# Reading an antibody interface with a phage protein

The target was a phage protein. Its binding site spanned a helix, neighboring strands and loops, and the C-terminus.

Target sequence: MLAEQAKRLARINRAALLKSKKKTYKYVKKRIVSSVEIGGSFVQFNRDEISYEAIKAIYKEGYTLQLSNEYGTTILTVIWE

Starting antibody Fv: VH: QVQLVQSGAEVKKPGESVKVSCKASGYTFTRYAIHWVRQAPGQGLEWMGWIHPGNGFTQYNEKFKGRVTITADKSTSTAYMELSSLRSEDTAVYYCARRRRASIYWGQGTTVTVSS VL: DIQMTQSPSSLSASVGDRVTITCKASQNFFLEIAWYQQKPGKAPKLLISSTSTLQSGVPSRFSGSGSGTDFTLTISSLQPEDFATYFCQQDYFNILTFGQGTKVEIK

Predicted complex (target, then binder):
Amino acid sequence: MLAEQAKRLARINRAALLKSKKKTYKYVKKRIVSSVEIGGSFVQFNRDEISYEAIKAIYKEGYTLQLSNEYGTTILTVIWE
Amino acid sequence: QVQLVQSGAEVKKPGESVKVSCKASGYTFTRYAIHWVRQAPGQGLEWMGWIHPGNGFTQYNEKFKGRVTITADKSTSTAYMELSSLRSEDTAVYYCARRRRASIYWGQGTTVTVSS
Amino acid sequence: DIQMTQSPSSLSASVGDRVTITCKASQNFFLEIAWYQQKPGKAPKLLISSTSTLQSGVPSRFSGSGSGTDFTLTISSLQPEDFATYFCQQDYFNILTFGQGTKVEIK
């Protein structure tokens, strides 16, 4: 295997691994339900941990979404009542 | 029927403040964000900020740099936008709008005129 | 900065013409693209949501399309009541950004 091929393949595999580790819609909904059960009105995530597909699905359900920066981390806030 | 009814027109001098009200009815006030958007004469729409009345969370357009304050009174189902240190370029129609998913319901608008 | 660039800024057209208005977002990640109609002295009226979803009560001559950062509003056969200003709007995590508007005038 040529070194250039190995470099290219490693980039592809790293991208696929990162995508597979992102949290999905089910995880976000679990966090929302848990917060609701204790009377909460929002939940927060590291933006980078949540898939775009999950964010879009949550948006379509009528939640208010906010991004903020805290100490170099982008925070996603999901807000209901 | 969702309704957003805004306070009446205002005439102000530079340096003054204005506070516009937006009374909501026909839905649960605490469930959805209220946005404030303005439109200067002959110009496009400019987003100013929002409040979520349920928990009081806000976000503002940086352009206004602390001149804008958005509040909500749950007991009267009314949102407020206050703009301080008014300038002539703040002359505009000010709208409140309630956002629910892709649906937007606009207030009738409040004309604010800033003249010396 | 999040920007919506709309073109043209104005156009002249006759009743029955096909009218096309375009809007370009400055970035490709966003939650909502919508189109509005506004007549003088009135609040904006939502026509199209989610790129292509026609709102209730809006005539079928209005349609929306696009993907990525490029979006289009089309009026297939312009009617007298369609002379107005049109603008696009992006929702980016509850930050609303509007195009500058396209004034559609009688030729």
């Amino acid at each position: 295997m040529l070194a250039e091929q190995a470099k290219r393949l490693a980039r592809i595999n790293r991208a696929a691994l990162l995508k597979s580790k992102k949290k999905t819609y089910k995880y976000v909904k679990k966090r929302i339900v848990s917060s609701v059960e204790i009377g909460g009105s929002f939940v927060q995530f590291n933006r980078d941990e949540i898939s775009y597909e999950a964010i879009k699905a949550i948006y379509k359900e009528g939640y208010t979404l906010q991004l903020s920066n805290e100490y170099g981390t982008t925070i996603l806030t999901v807000i209901w009542e | 029927q969702v309704q957003l009814v805004q306070s009446g027109a205002e005439v102000k001098k530079p340096g003054e403040s204005v506070k516009v009200s937006c009374k909501a009815s026909g839905y649960t006030f605490t469930r959805y964000a209220i946005h404030w958007v303005r439109q200067a004469p002959g110009q496009g729409l400019e987003w100013m900020g929002w409040i979520h009345p349920g928990n009081g969370f806000t976000q503002y357009n940086e352009k206004f740099k602390g001149r804008v304050t958005i509040t909500a009174d749950k007991s009267t189902s009314t949102a407020y936008m206050e703009l301080s240190s008014l300038r002539s370029e703040d002359t505009a129609v000010y709208y409140c709008a309630r956002r629910r998913r892709a649906s937007i319901y606009w207030g009738q608008g409040t004309t604010v005129t800033v003249s010396s | 900065d999040i920007q919506m660039t709309q073109s043209p800024s104005s156009l002249s057209a006759s009743v029955g013409d096909r009218v096309t208005i375009t809007c370009k977002a400055s970035q490709n990640f966003f939650l909502e693209i919508a189109w509005y109609q506004q007549k003088p002295g009135k609040a904006p009226k939502l026509l199209i949501s989610s790129t292509s979803t026609l709102q209730s009560g809006v005539p079928s001559r209005f349609s929306g399309s696009g993907s990525g950062t490029d979006f289009t509003l089309t009026i297939s056969s312009l009617q007298p009541e369609d002379f107005a200003t049109y603008f696009c709007q992006q929702d980016y995590f509850n930050i609303l950004t509007f195009g500058q508007g396209t004034k559609v005038e009688i030729k």

All structures were modelled and all binding effects predicted from them, not measured. Each candidate was compared with the reference, the best design so far, and its substitutions were kept only where stated. HC and LC mark the antibody's heavy and light chains, each numbered sequentially; unprefixed residues belong to the target.

## The strands and the end of the helix

The first candidate changed LC Phe29 to Trp and LC Phe93 to Leu. The former had rested on Tyr52, the latter among Ile55, Leu65, Gln66, Leu67 and Leu76. Predicted affinity went sharply down. LC Trp29 still met Tyr52, but LC Leu93 reached only Leu65 and Leu67, suggesting that leucine underfilled this largely hydrophobic patch.

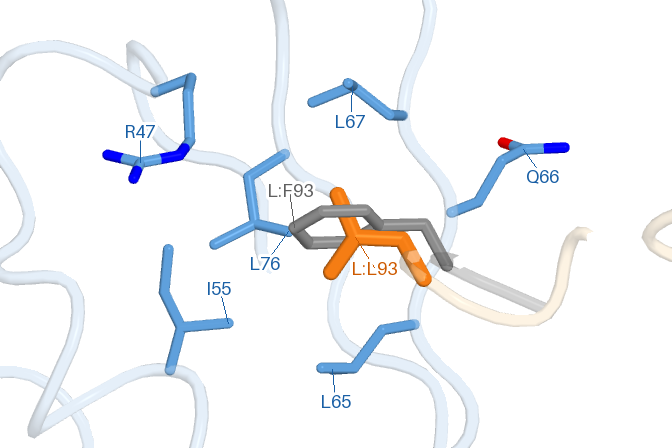
LC Phe93 (gray) to Leu (orange), with target Arg47, Ile55, Leu65, Gln66, Leu67 and Leu76 in blue. Each close-up shows one of several predicted models, with close polar atoms joined by dashes; the discussion ignores those that don't recur across predictions.

Next came HC Tyr32 to Ile, at a glancing contact with Gly62, and HC Arg101 to Lys. The arginine had lain along Lys60, Glu61 and Gly62, hydrogen-bonding to the Lys60 backbone. The pair essentially left predicted binding as it was. Both positions largely disengaged and HC Arg99 lost its hydrogen bond to Tyr59, so those contacts may have contributed little.

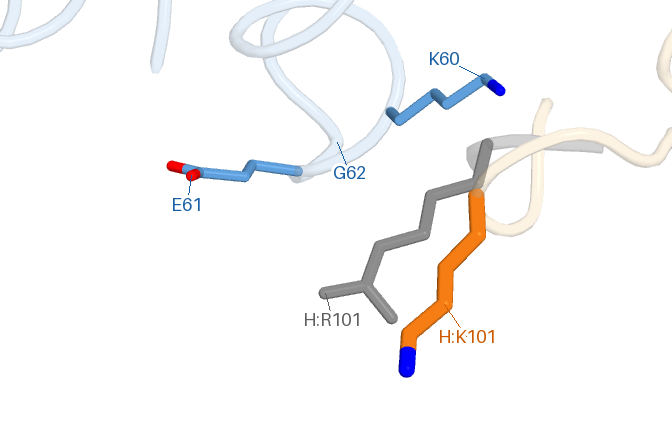
HC Arg101 to Lys, with target Lys60, Glu61 and Gly62.

HC Arg31 to Leu and HC Phe57 to Leu replaced an arginine against Glu81 and a ring against Phe42, Thr77 and Ile79. The predicted result was a looser binder. HC Leu31 only grazed Trp80, and HC Leu57 kept just Ile79. Reduced strand coverage probably outweighed contacts gained elsewhere.

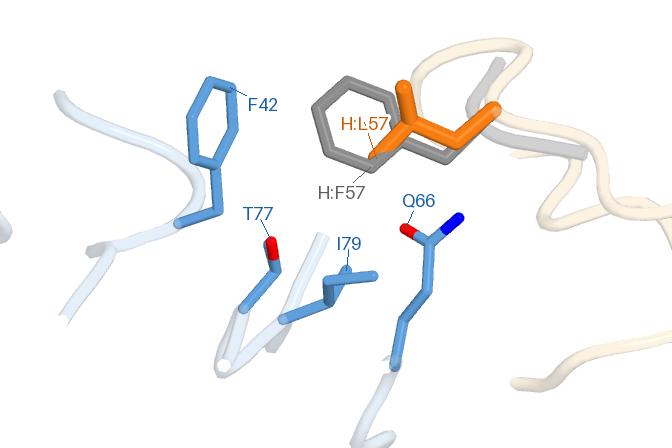
HC Phe57 to Leu, with target Phe42, Gln66, Thr77 and Ile79.

HC Arg101 to Glu revisited the Lys60 region, alongside LC Glu32 to Asp, where the glutamate had leaned on Tyr59. Modelled association improved, and this became the reference. LC Asp32 added a hydrogen bond to Tyr59, while HC Glu101 lay against Lys60. A better-placed short carboxylate, an acid beside lysine, or both could have helped.

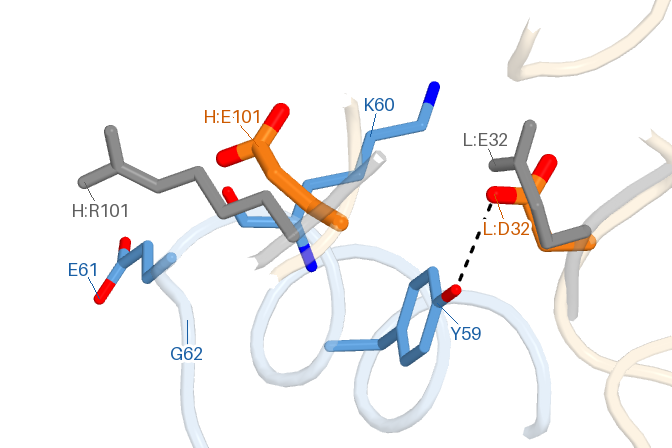
HC Arg101 to Glu and LC Glu32 to Asp, with target Tyr59, Lys60, Glu61 and Gly62.

## The helix face

HC Arg100 to Lys and LC Leu31 to Ser altered residues touching Gly62 and the Tyr59–Leu65 pair, respectively. Computed affinity went down. Neither replacement held a steady contact, and the backbone hydrogen bond from LC Phe30 to Tyr52 disappeared. Serine was plausibly too small and polar for this surface.

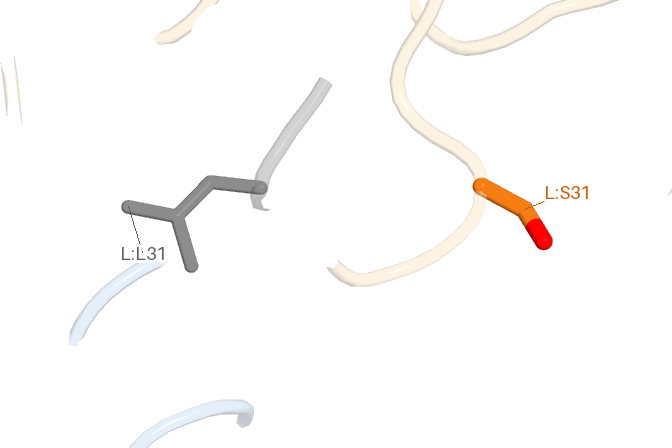
LC Leu31 to Ser, with the previous binder overlaid on the new pose.

LC Phe29 to Tyr and LC Phe93 to Tyr added hydroxyls to a ring now only brushing Tyr52 and to the ring in the Leu65 patch. Their effect was to boost predicted binding, and both were carried forward. LC Tyr29 settled against Tyr52, while LC Tyr93 kept its predecessor's partners. Firmer aromatic packing may have helped, though neither substitution was tested alone.

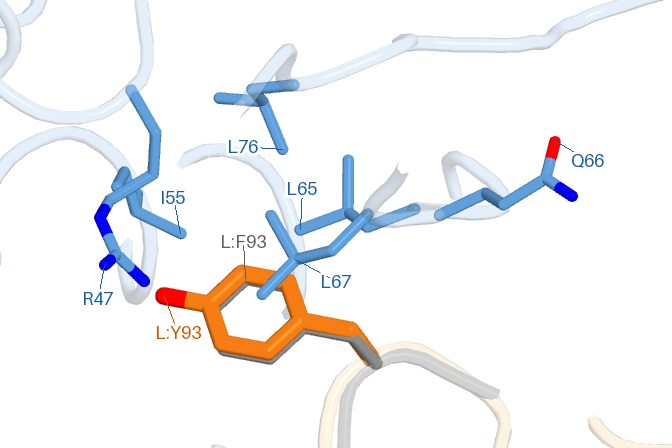
LC Phe93 to Tyr, with target Arg47, Ile55, Leu65, Gln66, Leu67 and Leu76.

## Around Thr64 and the C-terminus

Another candidate combined HC Tyr32 to Arg, HC His52 to Ile and HC Phe57 to Tyr. The tyrosine had skimmed Gly62, the histidine had met Thr64, Ile79 and Glu81, and the phenylalanine had covered Phe42 and Ile79. This was predicted to bind more loosely. HC Arg32 hydrogen-bonded to the Gly62 backbone, but HC Ile52 lost Glu81 and HC Tyr57 disengaged. New polar contacts apparently could not replace the packing.

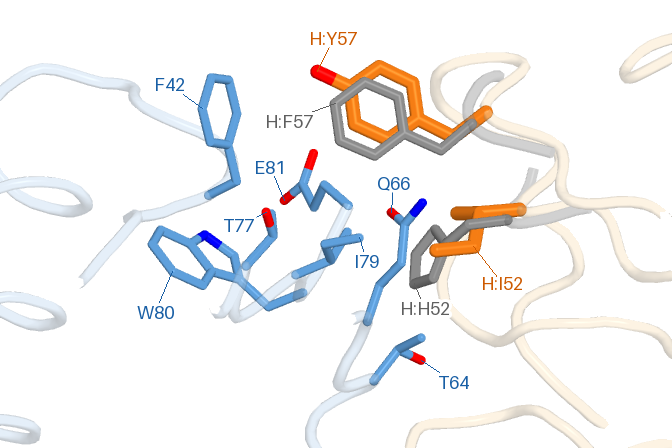
HC His52 to Ile and HC Phe57 to Tyr, with target residues including Phe42, Thr64, Ile79 and Glu81.

HC Ala33 to Ser, HC Glu101 to Gly and LC Tyr29 to Ile followed. The alanine had grazed Thr64, the glutamate had touched Lys60 and bonded through its backbone to Tyr59, and the tyrosine had rested on Tyr52. Modelled association deteriorated greatly. All the replacements made only faint contacts, and LC Phe30 lost its hydrogen bond to Tyr52. A floppier loop and lost aromatic packing were plausible causes.

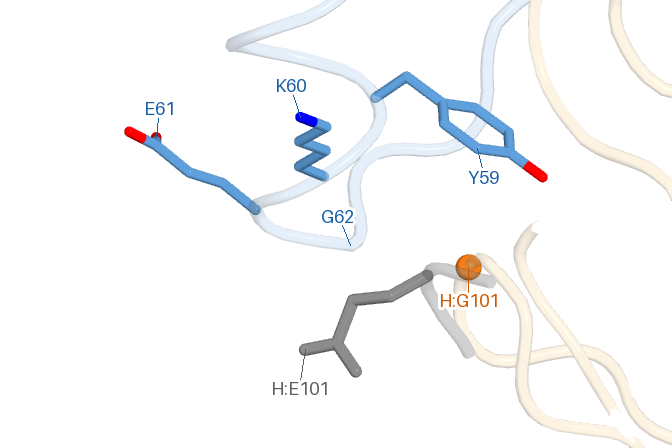
HC Glu101 to Gly, with target Tyr59, Lys60, Glu61 and Gly62.

HC Ala33 to Val and LC Ser50 to Gly changed marginal contacts with Thr64 and Lys60, together with LC Tyr29 to Phe against Tyr52. Predicted affinity fell. HC Val33 pressed on Thr64 and LC Phe29 retained Tyr52, but packing lapsed between HC Asn55 and Glu81 and between LC Asp91 and Tyr59. The substitutions may have shifted nearby loops.

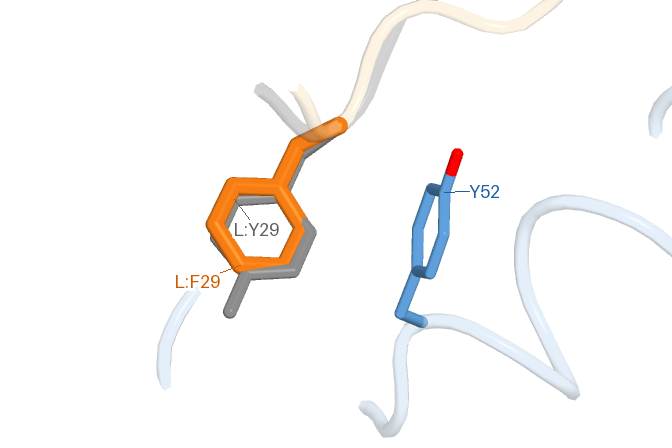
LC Tyr29 to Phe, with target Tyr52.

HC Tyr32 to Trp and HC Gly54 to Leu, at light contacts with Gly62 and Glu81, accompanied HC Asn55 to Glu. The asparagine had nestled against Glu81 and hydrogen-bonded to its backbone. Together they reduced predicted binding. HC Trp32 stayed peripheral and HC Leu54 met Glu81, but HC Glu55 turned to Ser41 and Phe42, perhaps repelled by the acidic C-terminus.

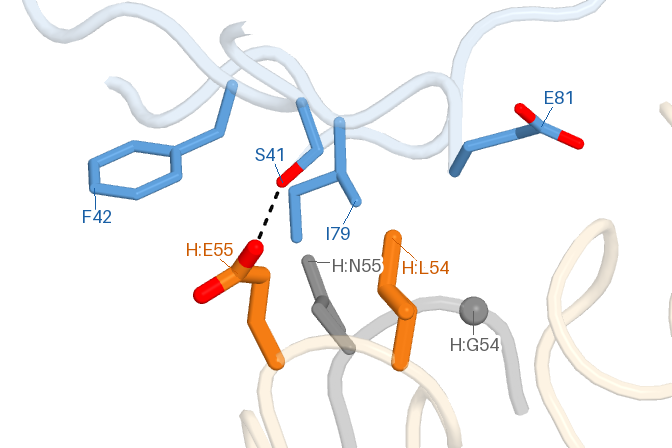
HC Asn55 to Glu and HC Gly54 to Leu, with target Ser41, Phe42, Ile79 and Glu81.

## Tyr59 and the adjacent strand

HC Thr58 to Lys and HC Ala102 to Val replaced a residue skimming Gln66 and one with no steady contact. The candidate was predicted to be neither tighter nor looser. HC Lys58 and HC Val102 merely brushed Gln66 and Tyr59, probably too lightly to matter.

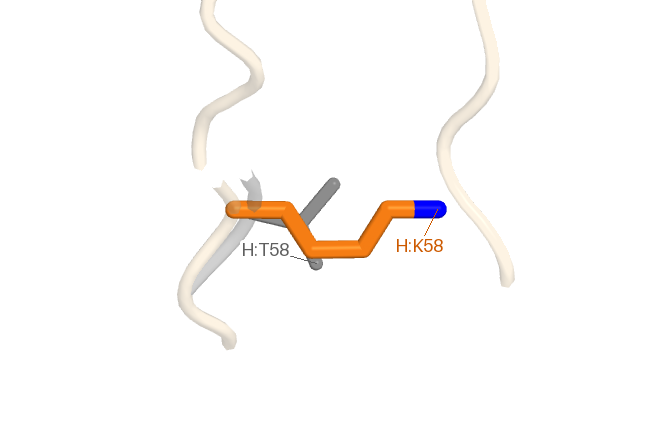
Close-up of HC Thr58 to Lys.

HC Asn55 to Thr, LC Asp32 to Asn and LC Tyr93 to Phe changed hydrogen-bond partners of Glu81 and Tyr59 and the ring in the Leu65 patch. Computed association worsened markedly. HC Thr55 touched Ile79 instead, LC Asn32 met Tyr59 without bonding, and LC Phe93 lost Gln66. The missing hydrogen bonds offered a likely explanation.

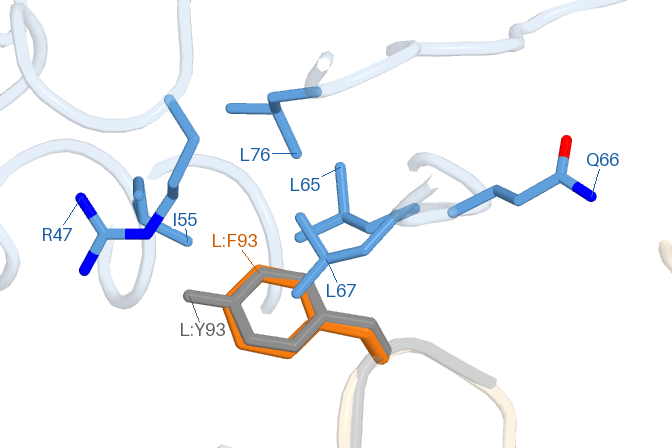
LC Tyr93 to Phe, with target Arg47, Ile55, Leu65, Gln66, Leu67 and Leu76.

HC Phe29 to Ser, HC Ala102 to Val and HC Ile104 to Tyr all replaced residues lacking steady target contact. Predicted affinity went up, making this the reference. HC Tyr104 hydrogen-bonded to Tyr59, HC Val102 met Lys60, and HC Arg99 bonded to the Tyr59 and Tyr63 backbones. The valine had earlier appeared in a neutral candidate, suggesting a role for the tyrosine, although HC Ser29, still out of contact, could have acted indirectly.

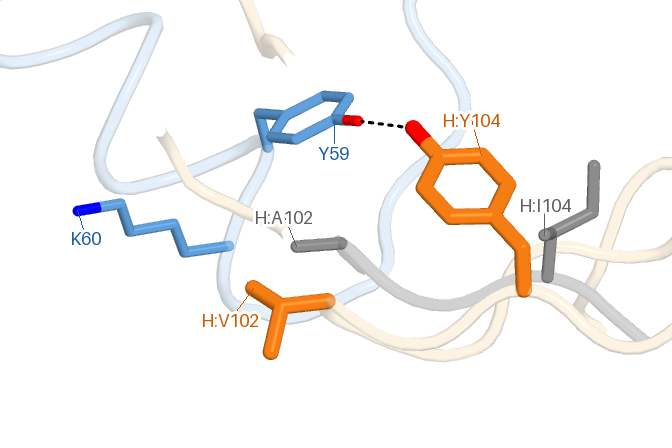
HC Ala102 to Val and HC Ile104 to Tyr, with target Tyr59 and Lys60.

HC Tyr104 to Phe changed that new partner of Tyr59, while LC Leu31 to Phe enlarged a residue touching Ile55, Tyr59 and Leu65. The effect was a steep reduction in predicted binding. LC Phe31 additionally reached Tyr52 and Lys56, but HC Phe104 disengaged. The missing hydroxyl, crowding by the larger ring, or both may have been responsible.

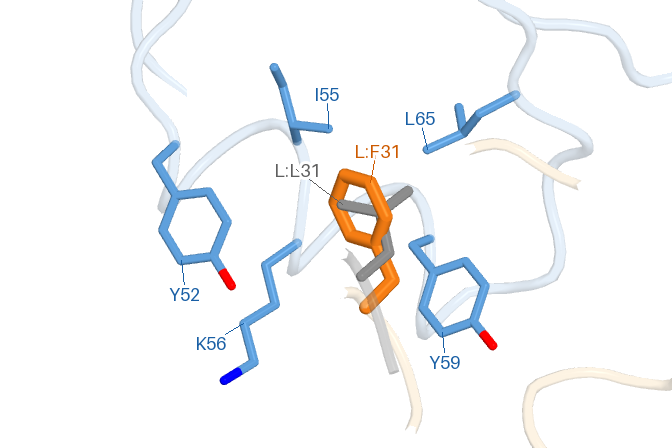
LC Leu31 to Phe, with target Tyr52, Ile55, Lys56, Tyr59 and Leu65.

HC Thr30 to Pro and HC Ala33 to Gly altered residues grazing Glu81 and Thr64. The prediction was a looser binder. HC Pro30 stayed marginal and HC Gly33 lost contact, while HC Asn55 lost packing and a hydrogen bond at Glu81, and HC Phe57 left Phe42. Changed backbone preferences may have displaced the neighboring loop.

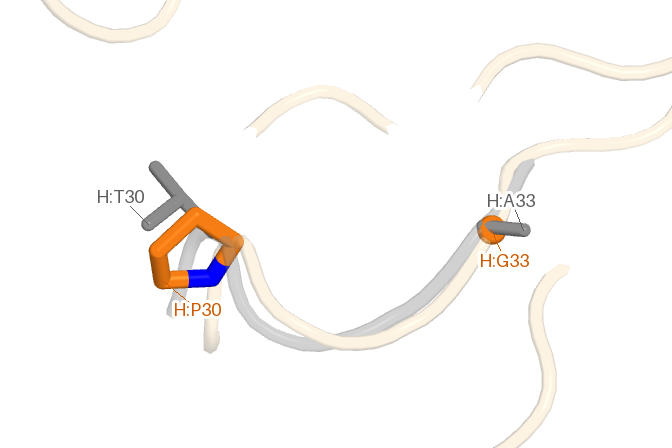
HC Thr30 to Pro and HC Ala33 to Gly, with the previous binder overlaid on the new pose.

## The whole interface

The best design carried HC Phe29 to Ser, HC Arg101 to Glu, HC Ala102 to Val, HC Ile104 to Tyr, LC Phe29 to Tyr, LC Glu32 to Asp and LC Phe93 to Tyr. Its interface was modelled confidently, and its predicted binding far exceeded that of the starting antibody.

Final sequence: VH: QVQLVQSGAEVKKPGESVKVSCKASGYTSTRYAIHWVRQAPGQGLEWMGWIHPGNGFTQYNEKFKGRVTITADKSTSTAYMELSSLRSEDTAVYYCARRREVSYYWGQGTTVTVSS VL: DIQMTQSPSSLSASVGDRVTITCKASQNYFLDIAWYQQKPGKAPKLLISSTSTLQSGVPSRFSGSGSGTDFTLTISSLQPEDFATYFCQQDYYNILTFGQGTKVEIK

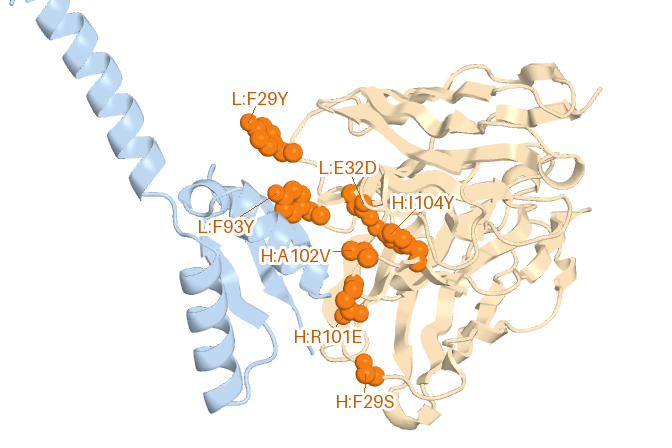
The final complex, with the target pale blue, the binder pale orange and side chains differing from the start as orange spheres.

Because substitutions came in groups, individual preferences remained inferences. The predictions favored surrounding Tyr59 with hydrogen-bond partners: short acids at LC Asp32 and LC Asp91, a hydroxyl at HC Tyr104, and HC Arg99 reaching its backbone. They also favored leucine at LC 31, tyrosine at LC 29 against Tyr52, tyrosine at LC 93 in the Leu65 patch, and HC Glu101 and HC Val102 near the helix end. HC Trp50, HC His52 and HC Phe57 covered the strands with rings, while neutral HC Asn55 held the Glu81 backbone.

The predictions disfavored candidates that traded these contacting rings for aliphatic side chains, removed the hydrogen bonds of LC Asp32, HC Tyr104 or HC Asn55, replaced HC Ala33 or LC Leu31, or introduced glycine or proline into the binding loops. Extra contacts elsewhere did not appear to repay those losses.